The target is FucU, a fucose dissimilation pathway protein from Rhizobium. The site is a largely helical patch of its surface plus the adjoining loops, and the binder was a helical minibinder of 79 residues. Nothing here was measured at the bench: the structures and the effects on binding were all computed.

Target sequence: MALKNIPGILCPDLLWILSAMGHGDEIAIVDKNFSACRVSKKTVSGKLVSMNAASATDAIEAILAVMPLDHFVEQPLMHMEDPDQAGILLPVHADVELLCSTAEKRRIRSKPIERFAYYPMAESCFAVVQAGEIRPYGNFILKKGVV

Starting binder: SNLTKKELKEKAEEAEEVFKLYIEEYENGKITANEVVNALAAIKKIAPGLGALQKKLYREFKKIDKEVRKKRKKSKKKQ

This is the structural model for those sequences.
Amino acid sequence: MALKNIPGILCPDLLWILSAMGHGDEIAIVDKNFSACRVSKKTVSGKLVSMNAASATDAIEAILAVMPLDHFVEQPLMHMEDPDQAGILLPVHADVELLCSTAEKRRIRSKPIERFAYYPMAESCFAVVQAGEIRPYGNFILKKGVV
Amino acid sequence: SNLTKKELKEKAEEAEEVFKLYIEEYENGKITANEVVNALAAIKKIAPGLGALQKKLYREFKKIDKEVRKKRKKSKKKQ
Repeated sequence: MALKNIPGILCPDLLWILSAMGHGDEIAIVDKNFSACRVSKKTVSGKLVSMNAASATDAIEAILAVMPLDHFVEQPLMHMEDPDQAGILLPVHADVELLCSTAEKRRIRSKPIERFAYYPMAESCFAVVQAGEIRPYGNFILKKGVV
Repeated sequence: SNLTKKELKEKAEEAEEVFKLYIEEYENGKITANEVVNALAAIKKIAPGLGALQKKLYREFKKIDKEVRKKRKKSKKKQ
């Protein structure tokens, strides 16, 4: 569906989700192996959007073109930590961290979430977006801000 | 995706401004040199047309890295 100033990969369902989210609501963006169907059914909207041809970076870039990140918390970006590499920012995490920082025009440091703690946090999100991200632990949460 | 000339210029300016913030953090010991290198690699991934900027910023980082390592070596000697 052609819209001015809206990335083409944002489908109608995702545009609805991003618009329906309020200040402080969260959205999970997860890799291709994540249990997205099960987790999404527990979210606020119960919605899952599949973006199989997009990396996590592609999906998040498109979302950030229309959704602001929260400025009232230090870390509106969070990622799933590799339990075998605690405290290590993996390349997939660094890619998204820079993307968020450039979109927000400020330094966004991603907050690590312990692997098993990620699931209940994702269940508390408004919705789940599953990207075609093949890199392990390429799972994120974004907190919506104000315009 | 094919960015316009204007859009690519805007992305380049934003990436460069944010990179200065990464450099400040590196100079203050908040992040590692490897984290800066990973951020430089990410610039090319966000916009494929930013290869020249990425190379410019890498050269700038190499100069800063030499100075930071030199200062840290000096500080250890005075301890």

In the starting model, the binder's first two helices lay against the target stretch from Asp95 to Arg107, and binder Lys11 formed a salt bridge with target Glu61. Each mutant was built on and compared with the parent sequence, meaning the best design up to that point.

Incorporating tryptophan in place of Leu21 was predicted to reduce affinity sharply. The leucine, on the binder's first helix, had rested against target Arg106 and Arg107, whose long side chains offer nonpolar surface below their charged tips. The mutant could not be placed reliably on the target, so a poor fit for the bulky ring is only an inference.

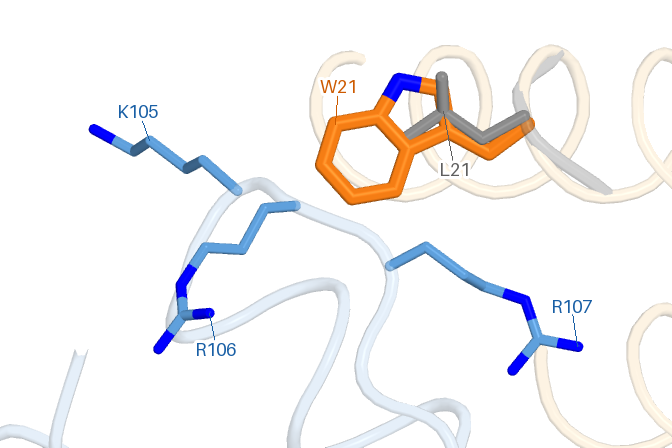
Tryptophan (orange) in place of Leu21 (gray), overlaid on the parent's pose, with target Lys105, Arg106 and Arg107 in blue. These views use one predicted model apiece and draw its polar contacts as dashes; the description keeps to bonds found in a majority of the models.

For tyrosine in place of Ile43, on the second helix, the model expected binding to fall. Both residues contacted target Leu98, and binder Ile46 even gained a contact with target Asp95, so lost contacts did not explain it. A compact aliphatic side chain may simply suit Leu98 better than a large ring with a polar tip.

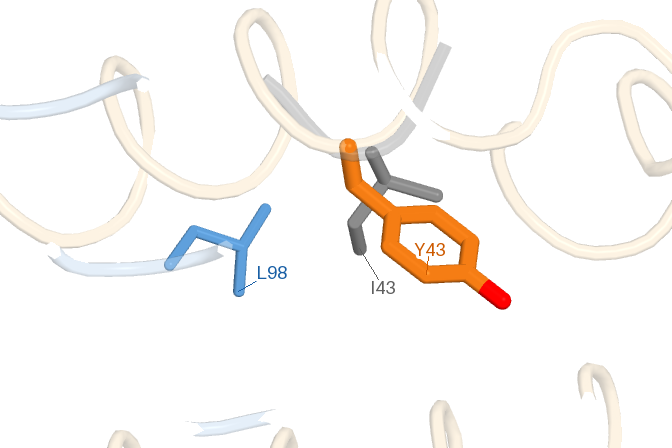
Tyrosine in place of Ile43, beside target Leu98.

With arginine in place of Ala42 and leucine in place of Ile43, the takeaway was that predicted binding deteriorated badly. The alanine had sat against target Asp95 and Leu98. Arginine formed a salt bridge with Asp95, hydrogen-bonded to the backbone of target Pro91 and lay along Pro91 and Ala94, but it left Leu98, which the new leucine only grazed. Uncovering that hydrophobic residue may have cost more than the polar contacts returned, though neither mutation was tested alone.

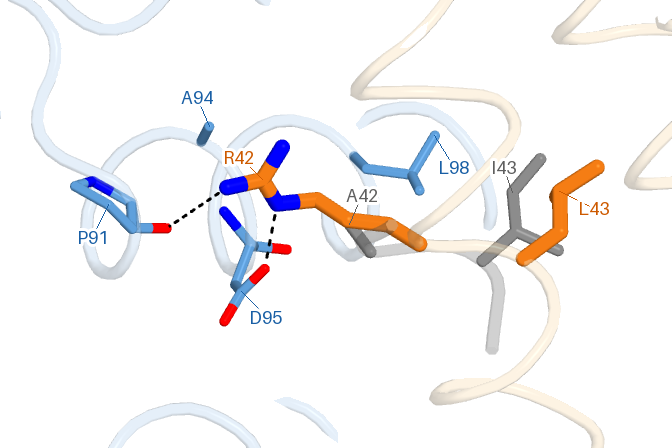
Arginine in place of Ala42 and leucine in place of Ile43, with target Pro91, Ala94, Asp95 and Leu98.

For the mutant with leucine in place of Asn38, modelled binding improved. The asparagine, on the second helix, had hardly reached target Leu89 and Ala94, whereas leucine settled onto target Pro91 and Ala94. Those side chains offer an amide no hydrogen bonds, so a hydrophobic partner was plausibly the better match. This mutant became the parent sequence.

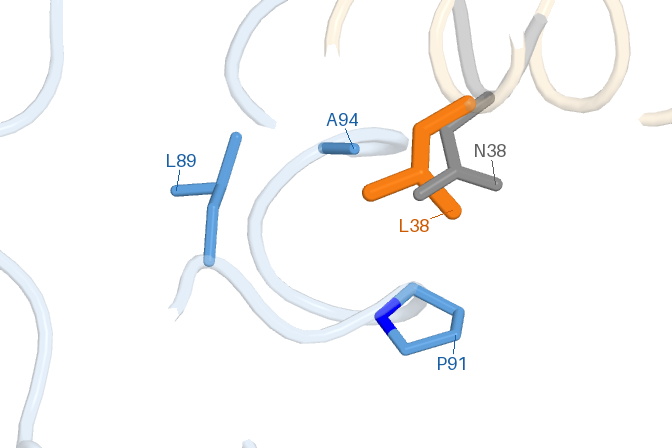
Leucine in place of Asn38, with target Leu89, Pro91 and Ala94.

With methionine in place of Lys11 and tryptophan in place of Leu21, both on the first helix, computed binding appeared greatly diminished. Methionine gave up the salt bridge to target Glu61. Tryptophan spread across target Ser101, Lys105, Arg106 and Arg107, while binder Val18 shifted from target Ser101 and Thr102 to Leu98. Added polar links, from binder Glu14 to target Lys105 and binder Tyr22 to target Arg107, did not compensate. Given its earlier result, the tryptophan could account for the drop, leaving the cost of losing Lys11 unknown.

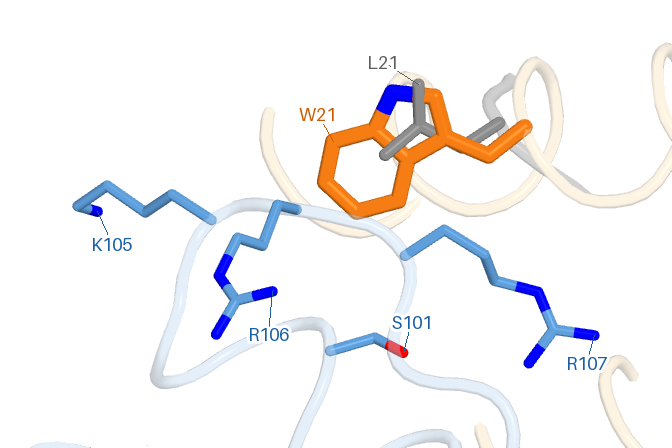
Tryptophan in place of Leu21, with target Ser101, Lys105, Arg106 and Arg107.

Tyrosine in place of Leu3, together with alanine in place of Glu14, favored binding in the prediction. Leu3, in the binder's N-terminal loop, had made no lasting contact, but tyrosine hydrogen-bonded to target Glu61. On the first helix, Glu14 had only brushed target Thr102, while alanine fitted against it. Binder Val18 also picked up target Lys105, and binder Ile46 reached Thr102. The smaller side chain may have let the helices sit closer, although the gain belonged to the pair. Both mutations were carried forward.

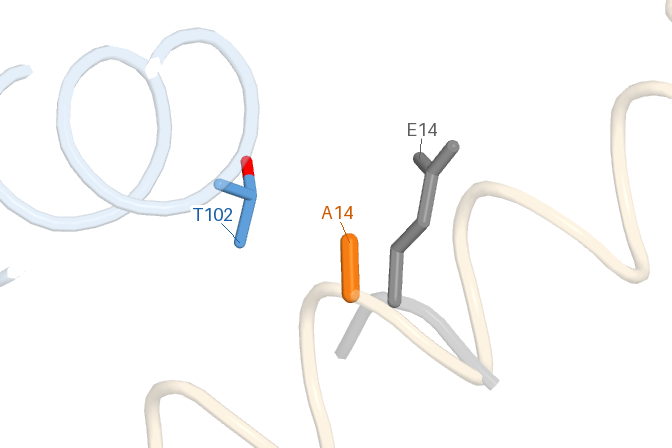
Alanine in place of Glu14, beside target Thr102.

Introducing histidine in place of Tyr3 and arginine in place of Tyr22 was predicted to cut affinity severely. In the parent sequence, Tyr3 bonded to target Glu61, and Tyr22 on the first helix lay against target Leu98 and Arg107, hydrogen-bonding to the latter. The mutant gave no trustworthy binding mode. Replacing an aromatic ring with a positive charge beside Arg107 is a reasonable suspect, but the histidine may have contributed.

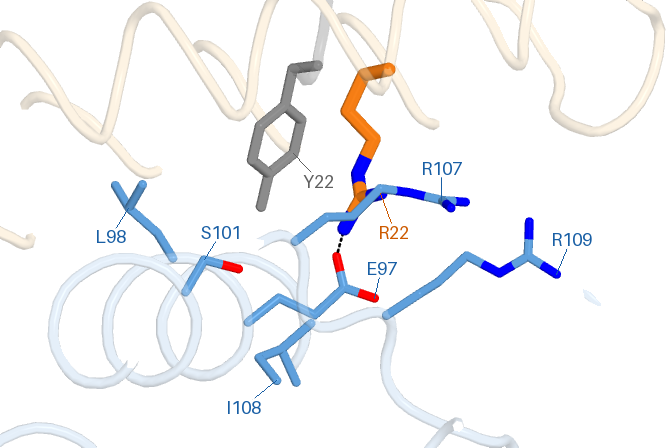
Arginine in place of Tyr22, with target residues including Glu97, Leu98 and Arg107.

For alanine in place of Glu25, binding was expected to fall steeply. This first-helix glutamate had both leaned on target Arg107 and formed a salt bridge with it. Alanine, short and uncharged, scarcely reached the arginine, which suggested that the pairing was an important anchor.

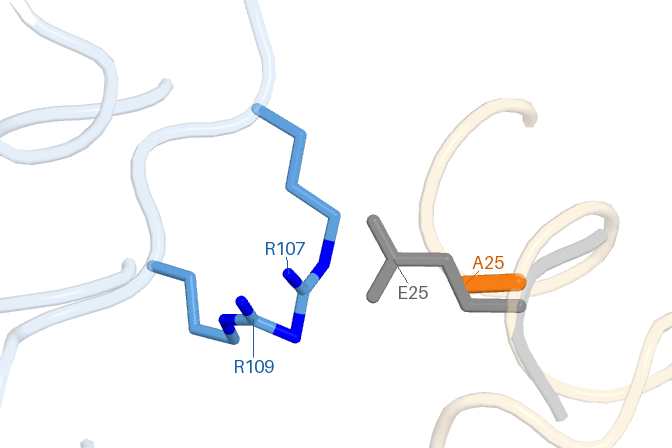
Alanine in place of Glu25, with target Arg107 and Arg109.

The verdict on serine in place of Thr4 was that predicted binding held about steady. Neither residue engaged the target consistently from this loop position, so removing a methyl group presumably had little to disturb. The parent sequence kept its threonine.

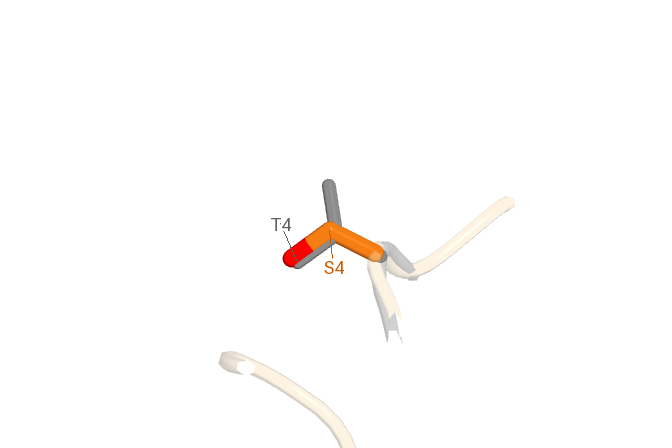
Serine in place of Thr4, with no target residue near enough to draw.

For the mutant with methionine in place of Tyr3 and valine in place of Ile43, modelled binding persisted essentially unchanged. Methionine lost the hydrogen bond to target Glu61, while valine maintained contact with target Leu98. Unless the two effects cancelled, that hydrogen bond was dispensable and a slightly smaller branched residue sufficed at position 43. Neither mutation was kept.

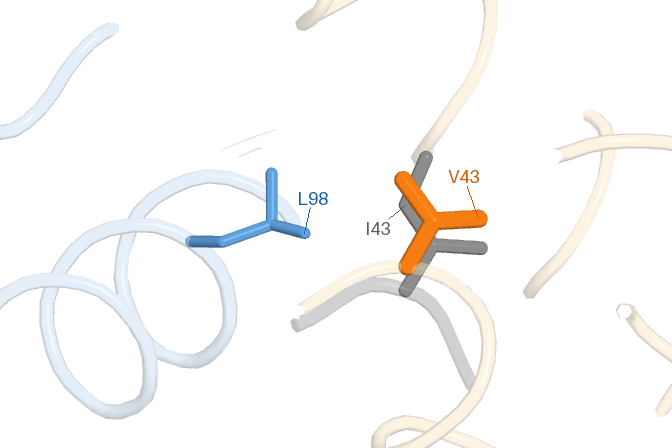
Valine in place of Ile43, beside target Leu98.

With alanine in place of Val18 and proline in place of Lys55, binding appeared diminished in the model. Valine had covered target Ser101, Thr102 and Lys105. Alanine no longer reached Lys105, though binder Tyr22 gained a hydrogen bond to the backbone of target Leu98. Position 55 had no stable target contact before or after, but it lies in the third helix, and proline tends to break helices. Thinner packing, a strained fold or both could have been responsible.

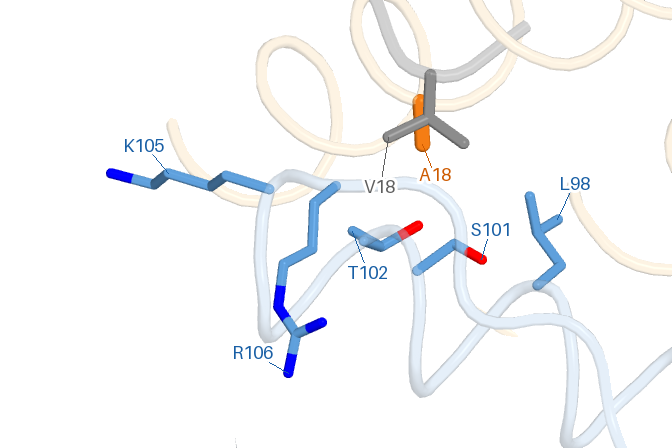
Alanine in place of Val18, with target residues including Ser101, Thr102 and Lys105.

Isoleucine in place of Leu38 strongly disfavored predicted binding. Leucine had touched both Pro91 and Ala94 on the target, and its isomer retained only Ala94. The earlier asparagine had also missed Pro91, so reaching that proline seemed to matter. Isoleucine branches closer to the backbone than leucine, and here similar hydrophobicity apparently could not make up for the different shape.

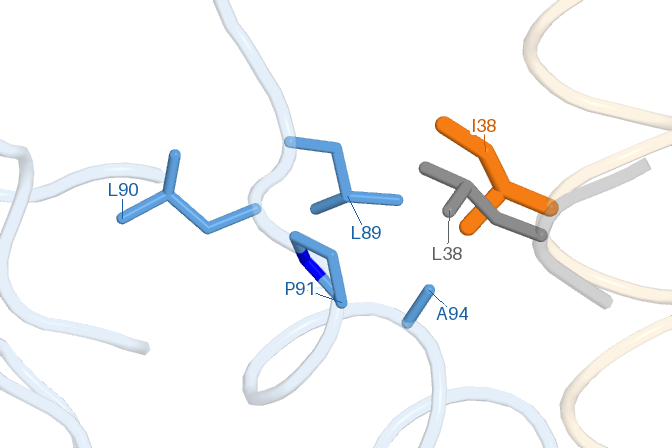
Isoleucine in place of Leu38, with target Leu89, Leu90, Pro91 and Ala94.

Incorporating serine in place of Glu25 and tryptophan in place of Lys30 was predicted to weaken affinity greatly. Serine lost the salt bridge and nearly all contact with target Arg107. Loop position 30 kept its hydrogen bond to target Arg109, which came from the binder's backbone and so did not require lysine. A new salt bridge between binder Glu35 and Arg109 did not rescue the mutant. The earlier alanine result pointed to the loss of Glu25 as the likelier cause.

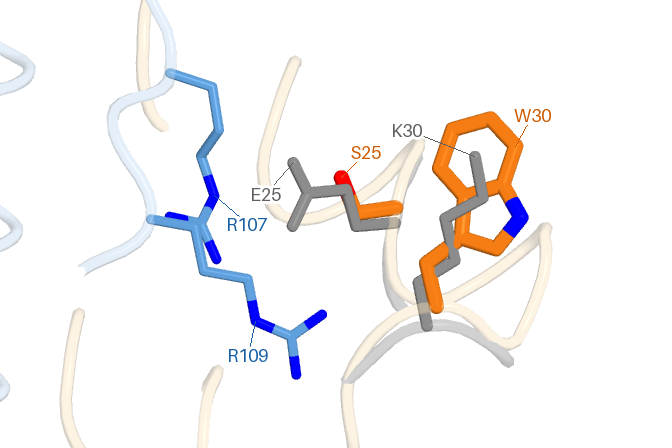
Serine in place of Glu25 and tryptophan in place of Lys30, with target Arg107 and Arg109.

For tyrosine in place of Val18 and glutamine in place of Tyr22, the model expected a large fall in binding. The new tyrosine contacted target Leu98 and Ser101 but abandoned Thr102 and Lys105. Glutamine lost Leu98 and the hydrogen bond to target Arg107, which it barely skimmed. Elsewhere, binder Tyr3, Leu21 and Ile46 lost their links to target Glu61, Arg106 and Thr102, respectively. Such scattered losses suggested that the two mutations together had changed how the binder was seated.

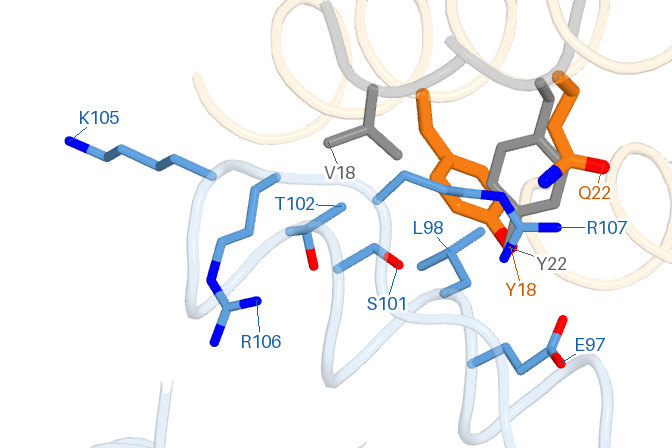
Tyrosine in place of Val18 and glutamine in place of Tyr22, with target residues including Leu98, Ser101, Thr102 and Arg107.

With isoleucine in place of Ala15 and isoleucine in place of Tyr58, the upshot was that computed binding improved. On the first helix, Ala15 had been at the edge of contact with target Thr102, and isoleucine packed against it, plausibly filling a gap. Position 58, on the third helix, had no persistent target contact in either form, though an effect through the fold could not be excluded. The gain came even though binder Val18 lost target Lys105, binder Ile43 lost target Leu98, and binder Lys45 lost its salt bridge to target Asp95. Both mutations entered the parent sequence.

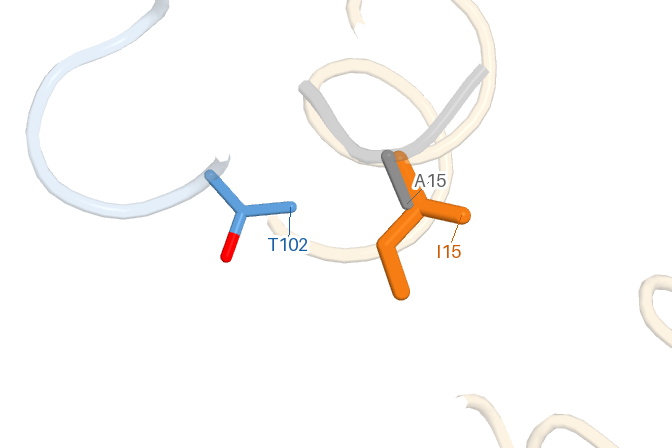
Isoleucine in place of Ala15, beside target Thr102.

With glutamine in place of Glu25, predicted binding appeared drastically diminished. The glutamate had still been paired with target Arg107, and the mutant found no dependable position on the target. Glutamine has nearly the same size and shape but no charge. Taken with the alanine and serine mutants, this argued that the negative charge itself was needed.

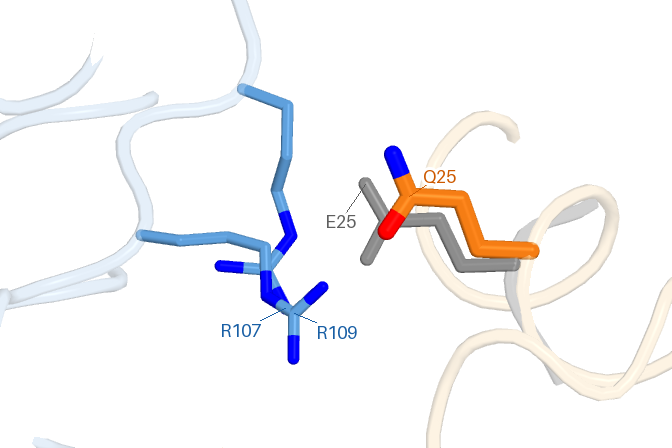
Glutamine in place of Glu25, overlaid on the parent's pose, with target Arg107 and Arg109.

The best design overall carried tyrosine in place of Leu3, alanine in place of Glu14, leucine in place of Asn38, and isoleucine in place of both Ala15 and Tyr58. It was predicted to bind far better than the starting binder, with a confidently modelled interface.

Final binder: SNYTKKELKEKAEAIEEVFKLYIEEYENGKITANEVVLALAAIKKIAPGLGALQKKLIREFKKIDKEVRKKRKKSKKKQ

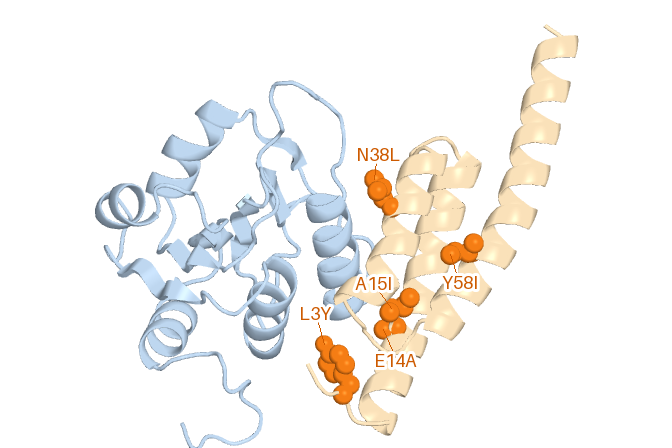
The final complex, with the target in pale blue, the binder in pale orange and side chains that differ from the start as orange spheres.

Taken together, the predictions favored a binder that surrounds target Arg107 with a negative charge at position 25, a leucine at 21 and a tyrosine at 22, although that tyrosine was only changed alongside other mutations. Near target Ser101 and Thr102, they favored closely fitting nonpolar residues on the binder: Ala14, Ile15 and Val18, again on evidence from paired mutations. On the second helix, they favored leucine at 38 against target Pro91 and Ala94, with binder Ala42 and Ile46 covering target Leu98 and isoleucine or valine at 43. Binder Tyr3 and Lys11 supplied polar partners for target Glu61, though the tyrosine looked replaceable.

The changes to avoid, going by the same predictions, were neutralizing binder Glu25, putting a large aromatic residue at 21 or 43, and treating isoleucine as equivalent to leucine at 38. Arginine at 22 or 42, glutamine at 22, alanine or tyrosine at 18, and proline in the third helix also deserve caution, since each appeared in a double mutant predicted to bind worse.